# Designing a minibinder against RbcX

The target is the chaperonin family protein RbcX from an unclassified Chamaesiphon: MDRKQIAKATTKVISSYLTYQAVQTVLAQLNETNPRLALWLRSFSGRSILQDGEVYLLALLTENQELAFRIMAVREYLVEEIMDDLPEMVFHDIKHKNSQHRKQQLEKLSQLSITEPNSNLEPLSE

The starting binder is a 64-residue minibinder with two helices: NEAILIEEAREYIAYIRPYFREIYPLYARLAEGEEEEEIEEEIEEVERRLRVLIRSLIRILKAL

Structure prediction before any mutation:
């Protein structure tokens, strides 16, 4: 295994750990504000394939986009708060992965019709 | 010394990965109303071990 391969594998593990920490942060907040949603998220997290933070987030995007975006935002924040002096490449990698998730989710939604039958008939909202 | 750091990083990565598979099902069991105190203790132990391992891995990455 060369230096590039180990740096890539290391970054993947760190991003998965930050995803876990972000899930914990969001759970703590939800326990205060929306305990039923906290229970749902705990149950979802127990059902998910969890070795990879990106796989976790892709699965969550399918079931609750708002929570997925919230966890993504929290993990960006946590890069600087929890993991003091993280290499800059980890920070940029997290931002890139989040951007990719957002782009891919937007593409999915634009390919799928919204369940509101007449949403395309609304005039431009001016 | 680079080869030593790469080998250490590989060992830490291999040791960390199973904990991710372990930790999330514990949260699902809490949501199901299982023995909260026992499960919370197990989560805390796993989190403590992860924190140490992740900090060590970061130290190695910074040295590379």
């Amino acid at each position: 295994m060369d230096r590039k391969q180990i740096a890539k594998a290391t970054t993947k593990v760190i991003s998965s750990y930050l995803t876990y920490q972000a899930v914990q942060t969001v759970l703590a907040q939800l326990n205060e504000t929306n305990p039923r949603l906290a229970l749902w998220l705990r149950s979802f997290s127990g059902r998910s394939i969890l070795q990879d933070g990106e796989v976790y987030l892709l699965a969550l995007l399918t079931e609750n986009q708002e929570l997925a975006f919230r966890i993504m935002a929290v993990r960006e924040y946590l890069v600087e708060e929890i993991m003091d002096d993280l290499p800059e490449m980890v920070f940029h990698d997290i931002k890139h992965k989040n951007s990719q998730h957002r782009k891919q989710q937007l593409e999915k939604l634009s390919q799928l019709s919204i369940t509101e039958p007449n949403s395309n008939l609304e005039p431009l909202s001016e | 010394n680079e080869a030593i750091l790469i080998e250490e990083a590989r060992e830490y990565i291999a040791y960390i990965r199973p904990y991710f598979r372990e930790i999330y099902p514990l949260y699902a069991r809490l949501a199901e109303g299982e023995e909260e105190e026992e499960i919370e203790e197990e989560i805390e132990e796993v989190e403590r071990r992860l924190r140490v391992l992740i900090r060590s891995l970061i130290r190695i990455l910074k040295a590379l």

The binder's first helix runs from the target's N-terminus, past Val13 and Tyr20, to the region around Gly46. Its second helix returns along the target's Tyr17 and Ile14 toward Pro87. Nothing here has been tested at the bench, as all structures and effects on binding are computed. Each variant is made from, and compared with, the best design so far, called the reference.

## The binder's C-terminus and first helix

What happens on changing the binder's isoleucine 58 to valine and leucine 64 to phenylalanine? The variant scores below the reference. The shorter Val58 still meets the target's Ile14 and Leu86 but loses Met83. Phe64 keeps a backbone hydrogen bond to the target's Arg3 and adds packing on Arg3 and Ile6, while binder Ala9 loses that Ile6. The added packing may not repay these losses.

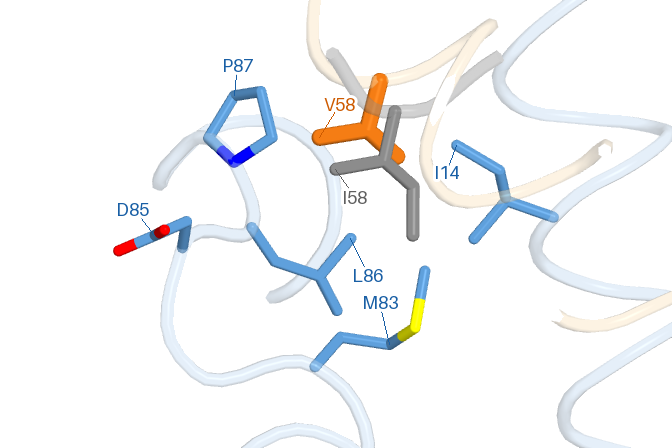
Isoleucine 58 to valine near the target's Ile14, Met83 and Leu86, with the old side chain gray, the new one orange and target residues blue. In every panel, a dashed line is a polar contact in that particular model; the description keeps to bonds found in a majority of the models.

How does the binder fare with arginine 21 to leucine and leucine 64 to glutamate? The pair is predicted to be strongly deleterious. In the reference, Arg21 lies against the target's Gln51 and the backbone of Leu64 bonds to its Arg3. The variant has no reliable placement, leaving the cause open.

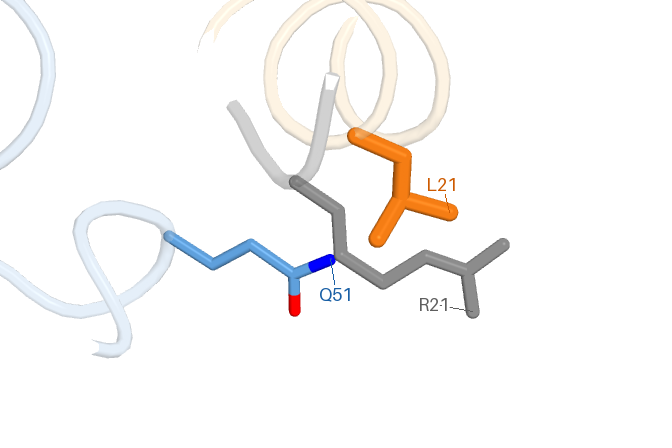
Arginine 21 to leucine beside the target's Gln51.

What about phenylalanine 20 to tyrosine with leucine 61 to lysine? This variant is far inferior by the score, and its binding mode is uncertain. Phe20 ordinarily rests on the target's Ser16, Tyr17 and Gln51, and Leu61 on its Ala7, Thr10, Pro87 and Met89. A charge in that largely nonpolar patch could be costly, though the added hydroxyl may also matter.

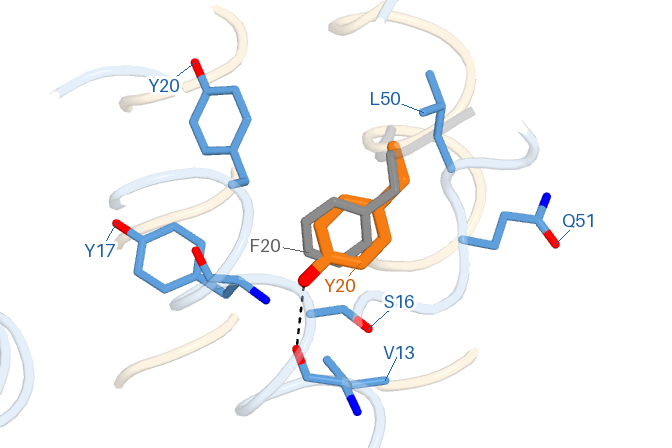
Phenylalanine 20 to tyrosine near the target's Ser16, Tyr17 and Gln51.

Where do glutamate 2 to aspartate and alanine 28 to methionine leave the design? They are predicted to be damaging. Asp2 preserves the salt bridge to the target's Arg3, and Met28 adds the target's Ser43 to the existing Gly46 contact. These contacts do not explain the decline.

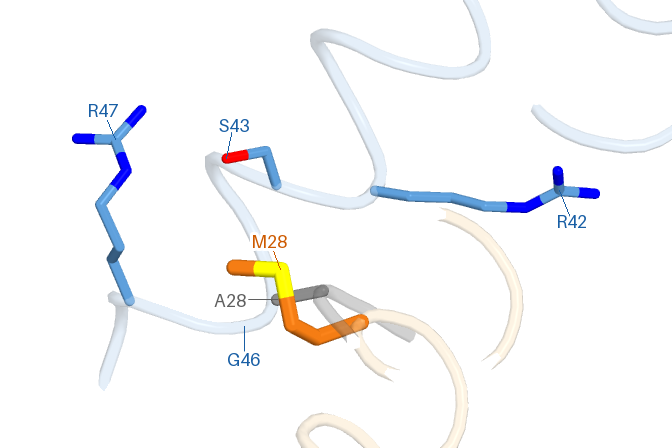
Alanine 28 to methionine beside the target's Ser43 and Gly46.

What follows from isoleucine 6 to tyrosine with arginine 21 to leucine? The result scores below the reference. Binder Ile6 had packed on the target's Arg3 and Ile6, and binder Arg21 on Gln51, but the new complex cannot be modelled with confidence. Leu21 has now appeared in two poorer variants, though never alone.

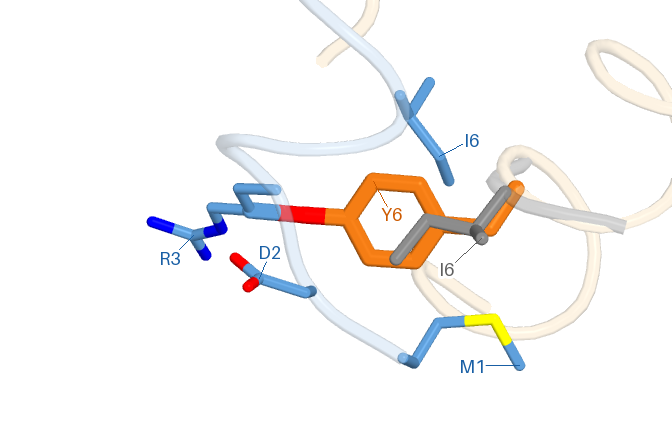
Isoleucine 6 to tyrosine near the target's Arg3 and Ile6.

## Around the target's Tyr20 and N-terminal helix

What is the effect of tyrosine 24 to alanine and tyrosine 27 to alanine? Together they are predicted to be neutral, and the reference stays. Tyr24 had covered the target's Tyr20, Ser45, Leu50 and Tyr56, while Tyr27 hydrogen-bonded to its Tyr20 and Gln24. Ala24 meets only Gly46, and Ala27 just grazes Arg42. The rings apparently contribute less than their many contacts suggest.

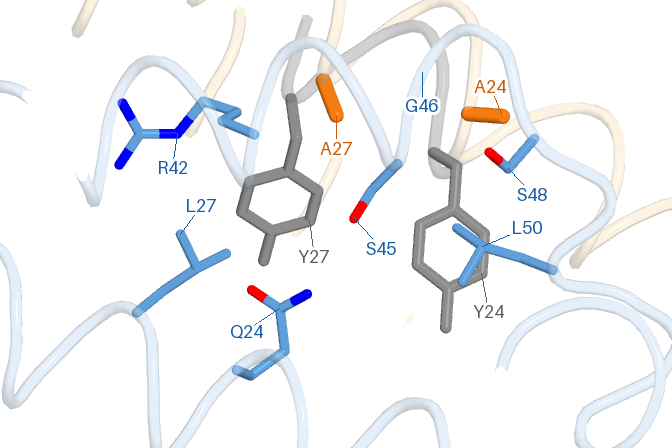
Tyrosines 24 and 27 to alanine near the target's Gln24, Arg42, Gly46 and Leu50.

How do arginine 10 to histidine and glutamate 47 to arginine compare? The variant is inferior by the score. His10 only brushes the target's Met1, where Arg10 had packed. Arg47 lies against the target's Tyr20 and Gln24 without the glutamate's hydrogen bonds to them. Since arginine's side chain cannot accept hydrogen bonds, that loss is a plausible cause.

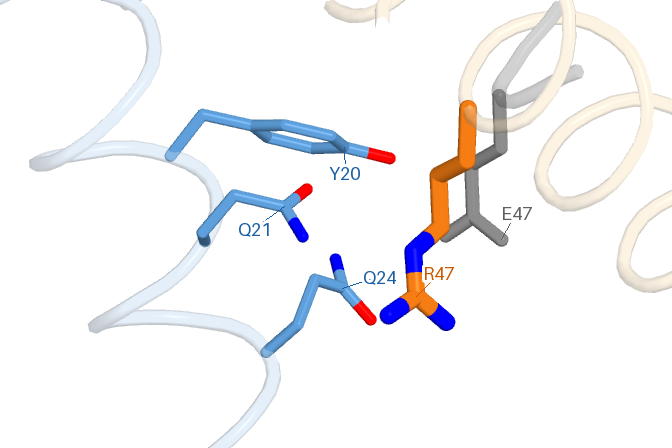
Glutamate 47 to arginine beside the target's Tyr20, Gln21 and Gln24.

What comes of isoleucine 6 to aspartate and isoleucine 13 to serine? They are predicted to be severely damaging, and no dependable complex emerges. Binder Ile6 had covered the target's Ile6, and binder Ile13 its Ala9, Thr10 and Val13. Two small polar groups probably cannot replace that hydrophobic packing.

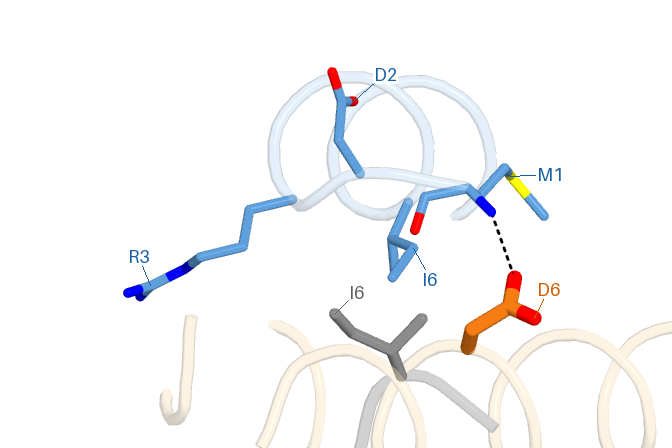
Isoleucine 6 to aspartate near the target's Arg3 and Ile6.

What happens with phenylalanine 20 to methionine and arginine 51 to glutamate? The variant scores above the reference and takes its place. Met20 meets the same target residues as the ring did, Ser16, Tyr17 and Gln51, and binder position 51 remains at the fringe of Tyr17. A more flexible side chain or the charge reversal might help, but the contacts do not settle it.

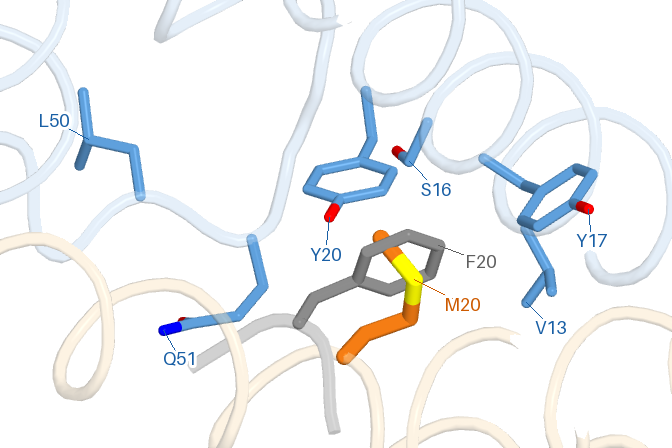
Phenylalanine 20 to methionine near the target's Ser16, Tyr17 and Gln51.

And leucine 57 to serine, on its own? This replacement is predicted to be beneficial and is carried forward. Leu57 had packed on the target's Thr10, whereas Ser57 only skims Thr10 and Ile14. Elsewhere, binder Glu2 gains packing on the target's Arg3. A smaller residue may let the helices settle together, although the contacts show no clear reason.

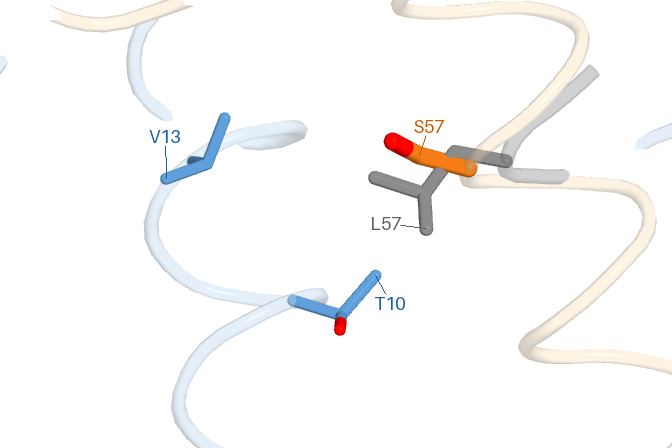
Leucine 57 to serine beside the target's Thr10 and Val13.

## The target's Gly46 loop and neighboring helix

How does the design respond to tyrosine 24 to asparagine and alanine 28 to glutamine? It is superior by the score and becomes the reference. Asn24 gives up the ring's packing on the target's Tyr20 and Ser45 but hydrogen-bonds to the backbone of Gly46 and Ser48. Gln28 also bonds to the backbone of Gly46, which the alanine hardly reached. Amides likely suit this spot because they satisfy exposed backbone groups, though neither replacement is tested alone.

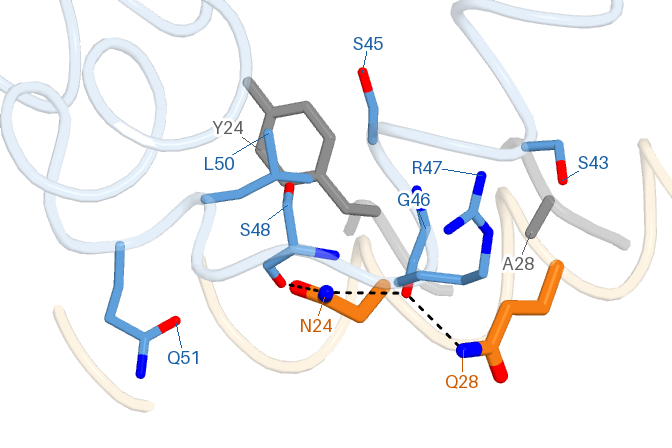
Tyrosine 24 to asparagine and alanine 28 to glutamine near the target's Gly46 and Ser48.

What does glutamate 47 to asparagine do? It is predicted to be tolerated, without displacing the reference. Asn47 keeps the hydrogen bonds to the target's Tyr20 and Gln24, suggesting that those bonds matter more than the negative charge.

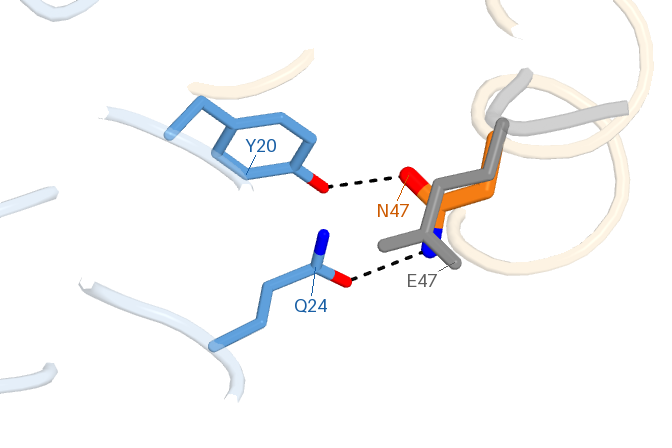
Glutamate 47 to asparagine beside the target's Tyr20 and Gln24.

And methionine 20 to isoleucine? The variant scores level with the reference and is not kept. Ile20 holds on to the target's Tyr20 and Gln51 while trading Tyr17 for Ser16 and Leu50. Binder Arg17 gains hydrogen bonds but nears the target's like-charged Lys12, and binder Glu2 loses its salt bridge. These shifts may cancel.

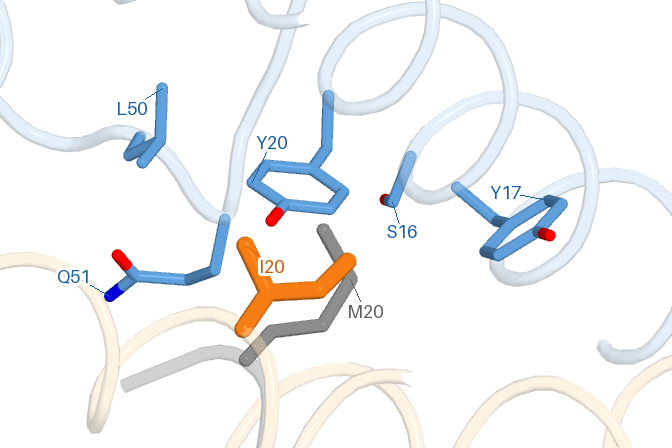
Methionine 20 to isoleucine near the target's Ser16, Tyr17, Tyr20, Leu50 and Gln51.

## Along the target's N-terminal helix

What results from glutamate 2 to histidine with glutamate 47 to isoleucine? The variant scores far below the reference and cannot be placed reliably. Histidine is unlikely to maintain the salt bridge to the target's Arg3, and isoleucine's side chain cannot hydrogen-bond to its Tyr20 and Gln24. Either loss could contribute.

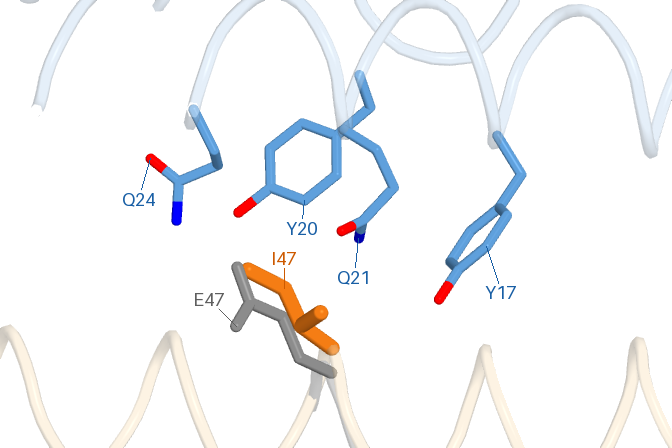
Glutamate 47 to isoleucine near the target's Tyr20 and Gln24, with the variant laid onto the earlier design's pose.

How do isoleucine 54 to tryptophan and serine 57 to glutamine fare? They are predicted to be highly deleterious, with no trustworthy binding mode. In the reference, both positions meet the target's Ile14, and Ile54 also meets Tyr17. Enlarging two residues one helical turn apart may crowd this surface.

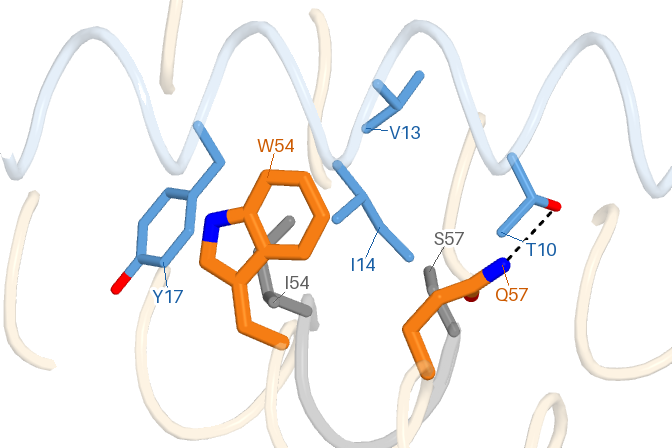
Isoleucine 54 to tryptophan and serine 57 to glutamine near the target's Thr10, Val13, Ile14 and Tyr17.

What about alanine 9 to valine with arginine 21 to methionine? The predicted effect is neutral, so the reference stands. Val9 adds the target's Thr10 to its contact with Ile6, and Met21 lies against Gln51 as the arginine did. A positive charge at binder position 21 seems dispensable here.

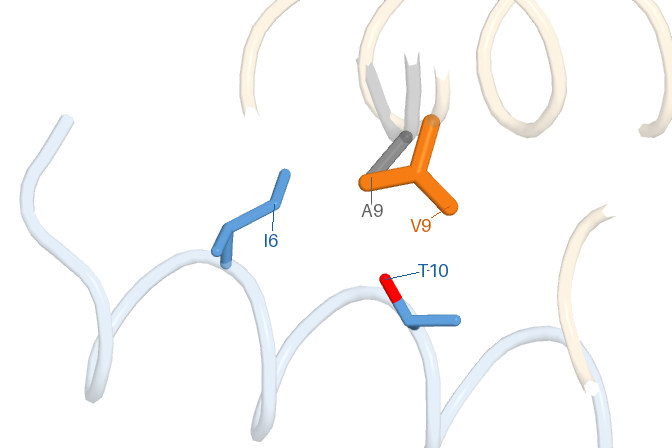
Alanine 9 to valine beside the target's Ile6 and Thr10.

What is the outcome of isoleucine 6 to tryptophan and isoleucine 23 to methionine? The variant is much inferior by the score. Trp6 still meets the target's Ile6, but binder Ala9 no longer does. Met23 keeps the target's Tyr20 and loses Leu50, while binder Glu47 loses its bond to Gln24. The altered side-chain shapes may disturb the fit along the helix.

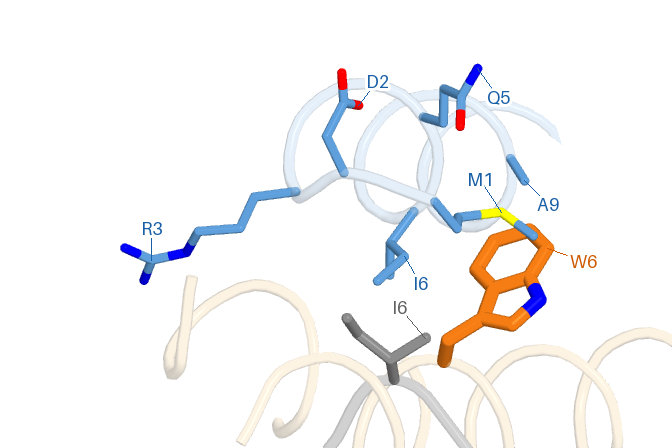
Isoleucine 6 to tryptophan near the target's Arg3, Ile6 and Ala9.

## The whole interface

The best design carries Met20, Asn24, Gln28, Glu51 and Ser57, has a confidently modelled interface, and scores far above the start: NEAILIEEAREYIAYIRPYMREINPLYQRLAEGEEEEEIEEEIEEVERRLEVLIRSSIRILKAL

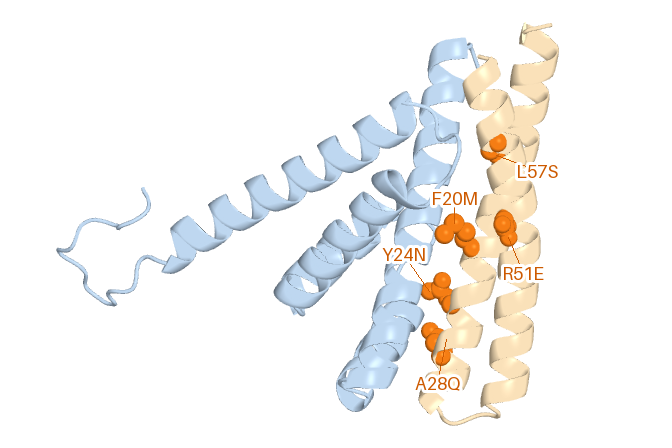
The final complex, with the target pale blue, the binder pale orange and the side chains that differ from the start as orange spheres.

The predictions favor aliphatic side chains along the target's N-terminal helix and the patch around Pro87, supplied by the binder's Ile6, Ile13, Ile54, Ile58 and Leu61. Binder position 20 accepts methionine or isoleucine, and the small serine is preferred to leucine at 57.

They also favor specific polar partners: amides at binder positions 24 and 28 for the target's backbone near Gly46, and glutamate or asparagine at 47 for its Tyr20 and Gln24. The best design also retains Glu2 opposite the target's Arg3.

The predictions argue against aromatic bulk at binder positions 6 and 54, polar or charged groups at 6, 13 and 61, leucine at 21, and losing the hydrogen-bond acceptor at 47. These warnings all come from paired replacements, so each is tentative.